Biochemist: What surface of the target does the binder cover?

Structural biologist: A largely helical face, with both charged and nonpolar side chains, on a Rap1a immunity protein domain-containing protein from Methylophaga sp. The binder is a nanobody. Every structure here is computed, and every judgment about binding is drawn from those models without any measurement.

Biochemist: The target sequence is MIGYTVSLDKICLLSLLIMPLTANSASTYSGDSLHKIYLEMRYLYQIGIDIHQRYDFSDPAQISACTFEVGHNATRAKNLIGATNRIEYPDKKALIASAWAVYACSNCKGETSACDSIPEQLKQIRNVIKEQRQTSEKD

The starting nanobody, numbered straight along its chain, is QVQLVESGGALVQPGGSLRLSCAASGFEEPMEHWRWYRQAPGKEREWVAGMRTAPISKSYEDSVKGRFTISRDDARNTVYLQMNSLKPEDTAVYYCNVFMYVEYWGQGTQVTVSS

Predicted starting complex, target first:
């Protein structure tokens, strides 16, 4: 009988395997999840540009002042990288690379050049969100 | 149509106070980073203050700390710069800036601190 009930141990293993994989990889991170990734990436990019405009990172005292002001955002950047790894996206490699770029851009030790590609990446994410919403409305 | 409109610039005496306003309209997404810049005659435009909103975080250029306060009215989509204990060196055109993935600028408002 194919509909056979599985033992408690097998149910726990299947449950554990299904639950983490579905929660981490799948459509549970809908267009709202991509929108949240976009906003978080934009937020950290803004920090990166702002600190590169205001601090001289060749001066250790200014690195320390910068780190005191914004260093707490390192956790947000790492969480963003994790979120981009878990979401479905047409060019997932580019999305993950953008998250790493924004982590480097928002770091008080990073080079300004780490920030250079992020505006175009944000524009492309925004276009994907817009296309998904337009397709949903017609369907 | 994205629009930033500054207001509140005036002529004031040293030691006086002003409140600048920047009203934003036409933005389709949440604005999370507001900045004030200023440009004195013959000088480069310089950052004065910034405010982030998620979470709320405020920062100031050293020469204005304790004298200037940035704030936001969420309902009006407006940011303010309260300027107290004004000095002649605060004389400048003050610009509002909203930073998304590109920068948006207002037209500026003139602040003149003179006897």
């Amino acid at each position: 009988m194919i509909g056979y009930t599985v033992s408690l141990d097998k149910i726990c293993l299947l449950s554990l395997l299904i639950m983490p994989l579905t929660a981490n990889s799948a459509s549970t991170y809908s267009g709202d999840s991509l929108h949240k990734i976009y906003l978080e990436m934009r937020y950290l990019y803004q920090i990166g540009i702002d600190i590169h405009q205001r601090y001289d990172f060749s001066d250790p005292a200014q690195i320390s002042a910068c780190t005191f002001e914004v260093g707490h955002n390192a956790t947000r950047a790492k969480n963003l990288i994790g979120a981009t790894n878990r979401i479905e996206y047409p060019d997932k490699k580019a999305l993950i690379a953008s998250a790493w770029a924004v982590y480097a851009c928002s770091n008080c030790k990073g080079e300004t050049s780490a920030c250079d590609s992020i505006p175009e990446q944000l524009k492309q994410i925004r276009n994907v969100i817009k296309e998904q919403r337009q397709t949903s409305e017609k369907d | 149509q994205v629009q930033l409109v500054e207001s509140g610039g005036a002529l004031v005496q040293p030691g006086g106070s002003l409140r600048l306003s920047c009203a934003a309209s036409g933005f389709e997404e949440p604005m999370e980073h507001w900045r004030w810049y200023r440009q004195a005659p013959g000088k480069e435009r310089e950052w004065v203050a910034g405010m982030r909103t998620a979470p709320i975080s405020k920062s100031y250029e050293d020469s204005v700390k304790g004298r200037f306060t940035i704030s936001r009215d969420d309902a009006r989509n407006t940011v303010y710069l309260q300027m107290n204990s004004l000095k002649p060196e605060d004389t400048a055109v003050y610009y509002c800036n909203v930073f998304m993935y590109v920068e948006y600028w207002g037209q500026g408002t003139q602040v003149t601190v003179s006897s």

What does the swap E32N do in CDR1?

Structural biologist: It ranks better and becomes the template, the best design so far, on which we build. Binder Glu32 forms a salt bridge with target Arg42. Asn32 hydrogen-bonds to that arginine and also rests against target Tyr43, so a charge seems unnecessary here.

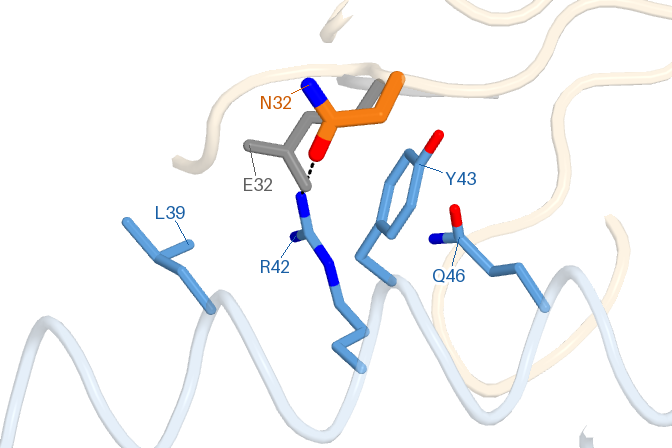
E32N near target Leu39, Arg42, Tyr43 and Gln46, with the old side chain gray, the new one orange and target residues blue. Dashes in these pictures mark polar contacts in a single prediction; the text goes by what most predictions agree on, which may be fewer bonds.

Biochemist: And A54V+S59G, in CDR2?

Structural biologist: A large predicted loss, with no reliable placement of the binder. In the template, Ala54 makes a backbone hydrogen bond to target Arg76, while Ser59 grazes target Arg54 and Glu69. Valine's branching or glycine's flexibility could unsettle the loop.

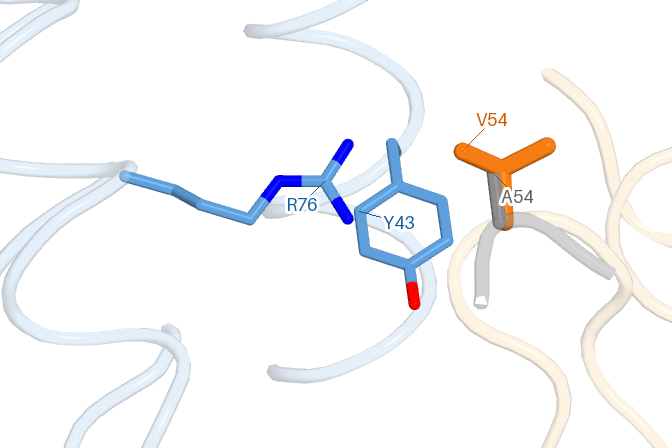
A54V, overlaid on the template's pose, near target Tyr43 and Arg76.

Biochemist: How about E29P+P30A+F99V, across CDR1 and CDR3?

Structural biologist: That mutant ranks far worse and cannot be docked with confidence. Proline cannot supply Glu29's salt bridges to target Arg42 and Arg126. Alanine loosens the backbone where Pro30 meets target Leu39, and valine is much smaller than Phe99, which lies against target Tyr45, Gln46 and Ile49. Any of these could matter.

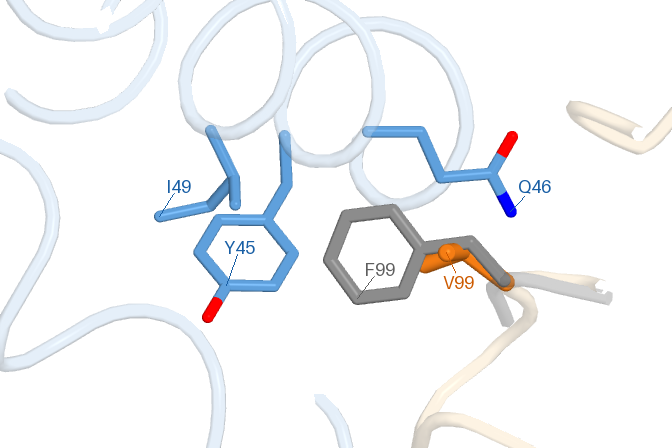
F99V, overlaid on the template's pose, near target Tyr45, Gln46 and Ile49.

Biochemist: What about V102D, in CDR3?

Structural biologist: It ranks worse. Neither valine nor aspartate holds a steady contact with the target, but the binder's Met100 loses its backbone hydrogen bond to target Gln46. The effect may be indirect, through the loop's shape.

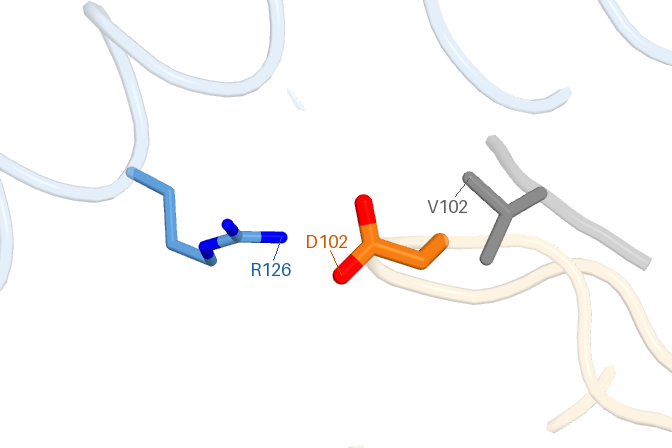
V102D shown with target Arg126.

Biochemist: How does E29D+F99Y fare?

Structural biologist: Far worse, and its pose is uncertain. Aspartate keeps Glu29's charge but shortens its reach toward target Tyr38 and the arginines. Tyrosine adds a hydroxyl to the ring beside target Ile49. Even conservative swaps may disturb a close fit.

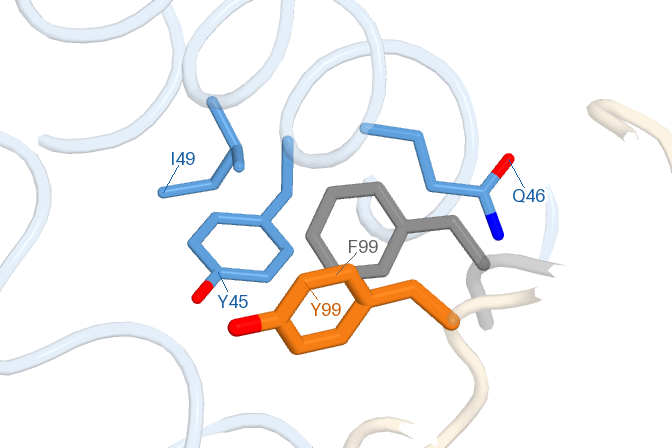
F99Y beside target Tyr45, Gln46 and Ile49.

Biochemist: And R35K+R52H, in CDR1 and CDR2?

Structural biologist: The predicted loss is large, leaving no trustworthy pose. Both binder arginines form salt bridges with target Asp50. Arg35 also hydrogen-bonds to target Gln53, and Arg52 pairs with target Glu69. Lysine offers fewer hydrogen-bonding options, and histidine is shorter and mostly neutral, so this network probably suffers.

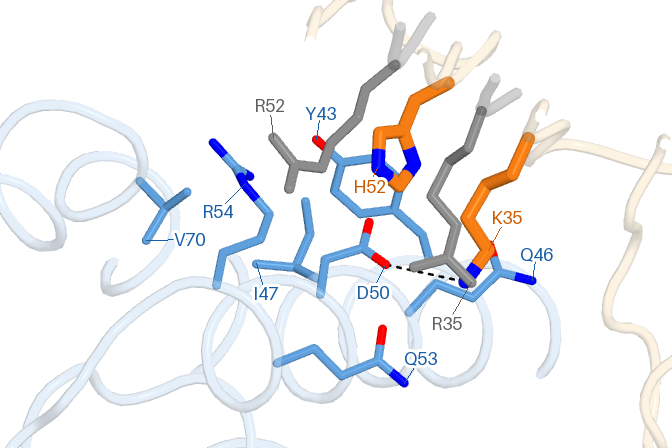
R35K+R52H among target Tyr43, Ile47, Asp50, Gln53 and Arg54.

Biochemist: What happens with R52N+M100E?

Structural biologist: It also ranks far worse, with no dependable arrangement. Asparagine lacks Arg52's charge and the long stem that lies along target Tyr43 and Ile47. Glutamate might in principle pair with target Arg42, but it replaces Met100's nonpolar contact there. The two effects cannot be separated.

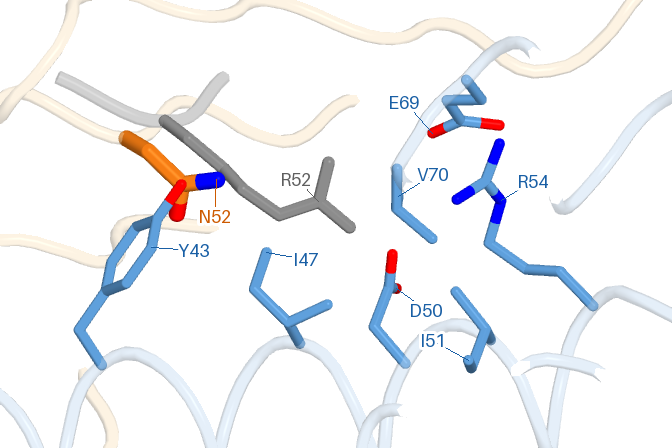
R52N near target Tyr43, Ile47, Asp50 and Glu69.

Biochemist: What about Y101L+E103R, both in CDR3?

Structural biologist: A large predicted loss, and the binder's position is unresolved. Tyr101 touches target Tyr45, Leu122 and Arg126, hydrogen-bonding to the last, which a leucine side chain cannot do. Glu103 only brushes target Gln53, but reversing its charge could be unfavorable near this arginine-rich surface.

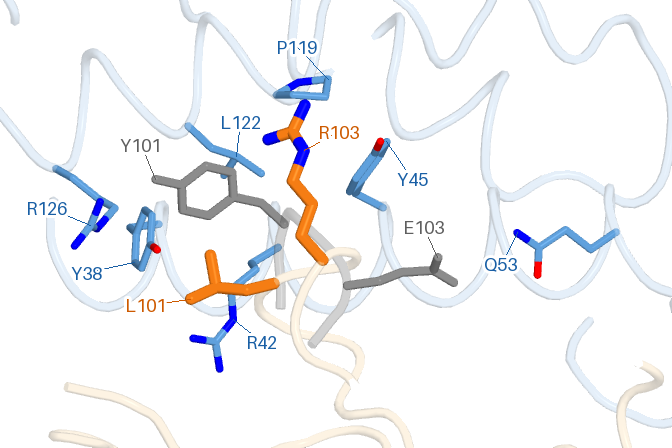
Y101L+E103R, overlaid on the template's pose, near target Tyr45, Gln53, Leu122 and Arg126.

Biochemist: And R52Y+Y101K?

Structural biologist: This mutant ranks far worse and has no convincing pose. Tyrosine cannot replace Arg52's salt bridges to target Asp50 and Glu69, and Lys101 would bring positive charge toward target Arg126. Both are plausible electrostatic penalties.

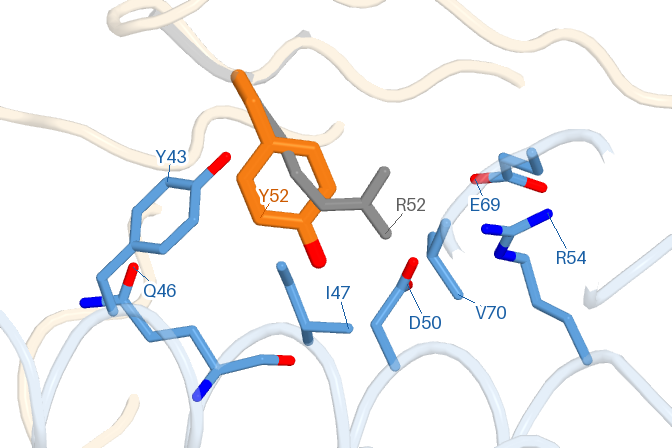
R52Y, overlaid on the template's pose, near target Tyr43, Ile47, Asp50 and Glu69.

Biochemist: What does S57R do in CDR2?

Structural biologist: It ranks worse, and the binder sits differently. Ser57 has no stable target contact, and Arg57 only skims target Asp56. That says little about why the pose moves.

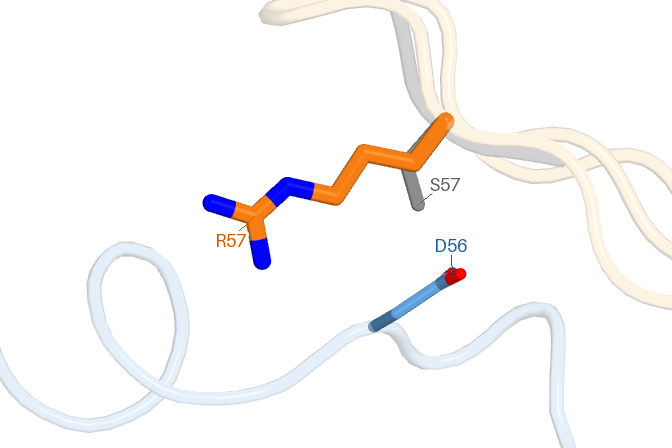
S57R near target Asp56, with the old binder overlaid on the new pose.

Biochemist: How about P30S+S59T?

Structural biologist: Another large predicted loss, with the docking in doubt. Pro30 rests on target Leu39 and makes a backbone hydrogen bond to target Arg42, and serine's flexibility may weaken that arrangement. Ser59 is marginal to the interface, though threonine could contribute.

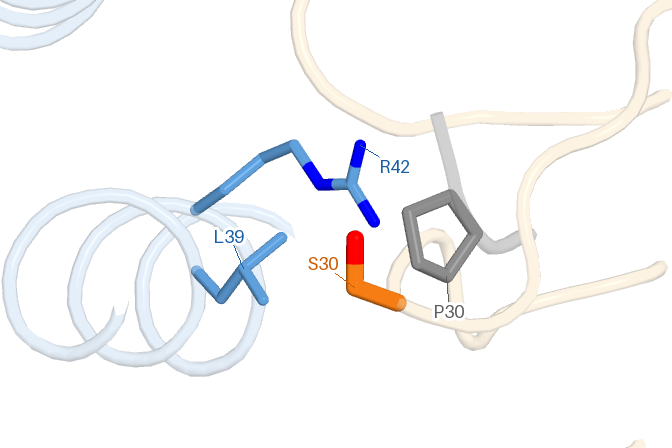
P30S, overlaid on the template's pose, near target Leu39 and Arg42.

Biochemist: And N32F+Y101E?

Structural biologist: A predicted gain, making this the template. Phe32 gives up asparagine's hydrogen bond but spreads across target Leu39, Arg42 and Tyr43. Glu101 loses tyrosine's contact with target Tyr45, stays against Leu122, hydrogen-bonds to Tyr38 and forms a salt bridge with Arg126. Meanwhile, binder Glu29 loses its salt bridges and shifts its hydrogen bond from target Tyr38 to His35. Glu101 seems to inherit part of its role, though either swap could drive the gain.

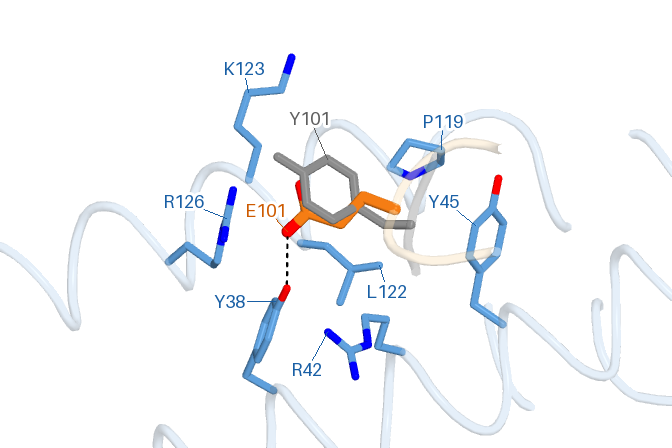
Y101E among target Tyr38, Tyr45, Leu122 and Arg126.

Biochemist: What comes of F32I+R35S+A54P?

Structural biologist: It ranks far worse, without a credible pose. Isoleucine lacks Phe32's flat face, and serine is probably too short to reach Arg35's target partners, Asp50 and Gln53. Proline constrains the backbone where Ala54 bonds to target Arg76.

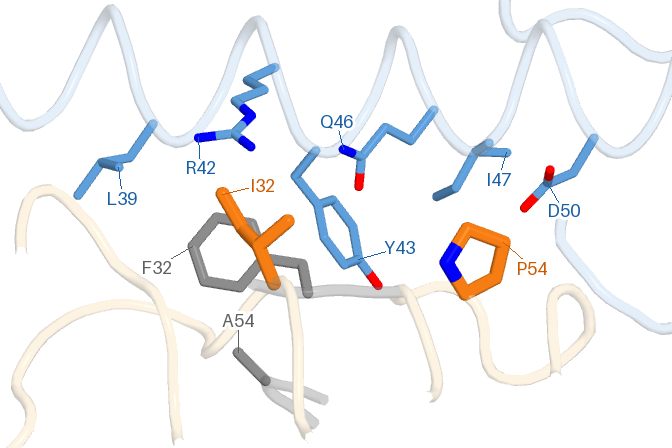
F32I+A54P near target Leu39, Arg42, Tyr43 and Ile47.

Biochemist: And H33L+A54N+F99L, one in each CDR?

Structural biologist: This ranks better and takes over as the template. Leu33 keeps histidine's contact with target Asp50 and adds Gln46. Asn54 preserves the backbone bond to target Arg76. Leu99 retains phenylalanine's contacts with target Gln46 and Ile49 but leaves Tyr45, and Met100 loses its backbone bond to Gln46. The leucines may fit more snugly around that glutamine, but no swap is tested alone.

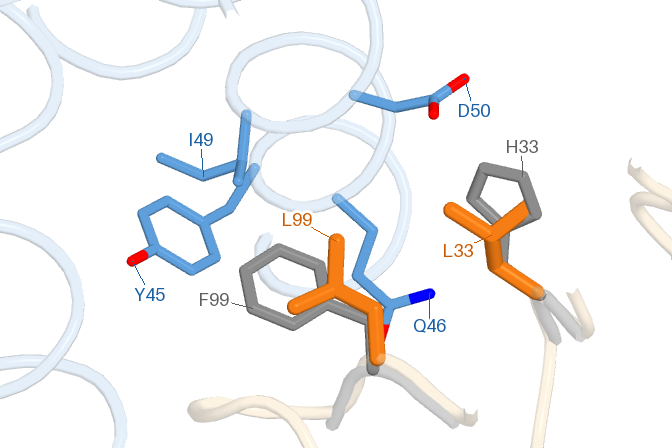
H33L+F99L around target Tyr45, Gln46, Ile49 and Asp50.

Biochemist: What about F32L+R35L+T53Q?

Structural biologist: The predicted loss is large, and no pose is well supported. Leucines remove Phe32's ring and Arg35's polar links to target Asp50 and Gln53, possibly leaving those groups poorly satisfied. Glutamine lengthens binder residue 53, which as threonine scarcely meets target Tyr43.

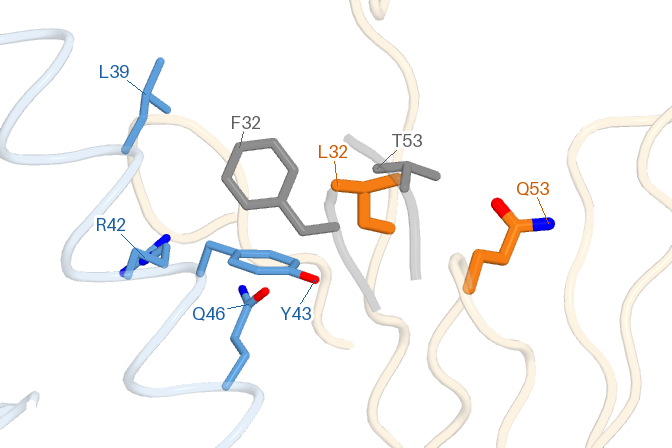
F32L+T53Q near target Leu39, Arg42, Tyr43 and Gln46.

Biochemist: How does E29R+N54S+L99Y do?

Structural biologist: It ranks far worse and adopts another pose. Residue 29 leaves target His35 and Tyr38 and, as arginine, lies against the like-charged target Arg54. Ser54 bonds to target Asp56, Phe57 and Ser58 instead of Arg76. Tyr99 touches target Ile49 and Asp50, losing Gln46. The new contacts apparently do not compensate.

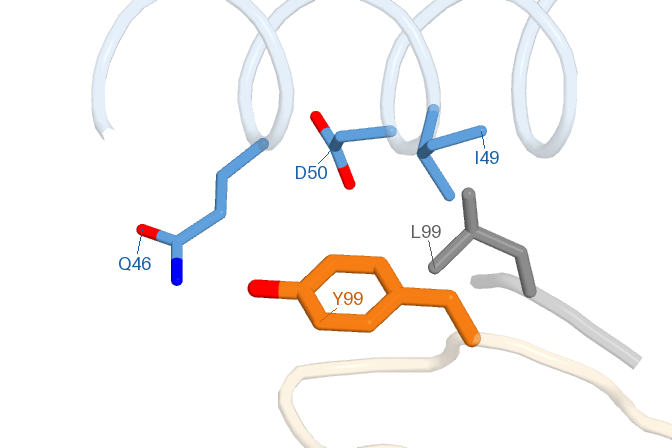
L99Y near target Gln46, Ile49 and Asp50, with the old binder overlaid on the new pose.

Biochemist: And W34M+V102D, in CDR1 and CDR3?

Structural biologist: A predicted gain, so both swaps enter the template. Position 34 makes no lasting target contact before or after. Asp102 forms a salt bridge with target Lys123, where valine has no partner. Binder Arg52 gains contact with target Gln46, while Leu99 loses its backbone bond there. Since V102D alone ranks worse on the earlier template, its value may depend on its surroundings, or Met34 may supply the gain.

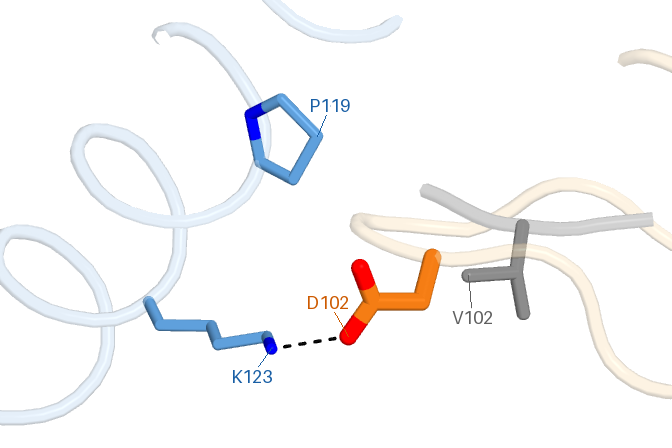
V102D near target Pro119 and Lys123.

Biochemist: Which design is best overall?

Structural biologist: That last mutant, which ranks far better than the start and has a confidently predicted interface. It carries E32F+H33L+W34M+A54N+F99L+Y101E+V102D and reads QVQLVESGGALVQPGGSLRLSCAASGFEEPMFLMRWYRQAPGKEREWVAGMRTNPISKSYEDSVKGRFTISRDDARNTVYLQMNSLKPEDTAVYYCNVLMEDEYWGQGTQVTVSS

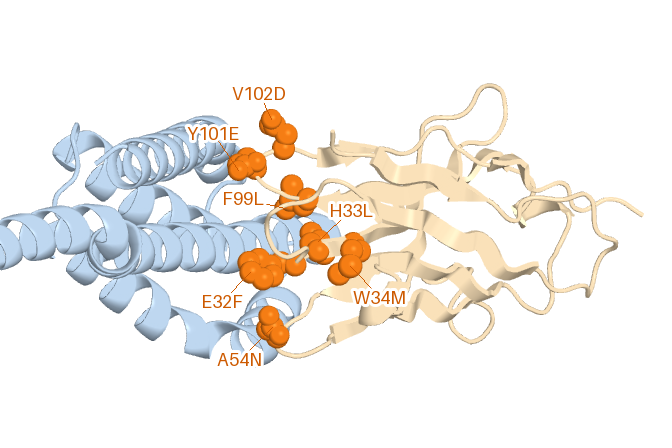
The final complex, with the target pale blue, the binder pale orange and side chains that differ from the start as orange spheres.

Biochemist: So what does this target want from a binder?

Structural biologist: The predictions favor nonpolar contact along the central helix, with matched charges on either side. Binder Pro30 and aromatic Phe32 cover the area around target Leu39, Arg42 and Tyr43, with Met100 also against Arg42. Leucines at 33 and 99 flank target Gln46. Acidic residues at 101 and 102 meet target Arg126 and Lys123, while Glu29 bonds to target His35.

On the other side, binder Arg52 pairs with target Asp50 and Glu69. Binder Arg35 and framework Tyr37 hydrogen-bond to target Gln53, and framework Trp47 lies against target Gln53 and Arg54.

The models argue against replacing Pro30, Arg35 or Arg52, against tyrosine at 99, and against positive charge at 29, 57 or 101. Apart from position 57, those cautions come from combined swaps, so each is tentative.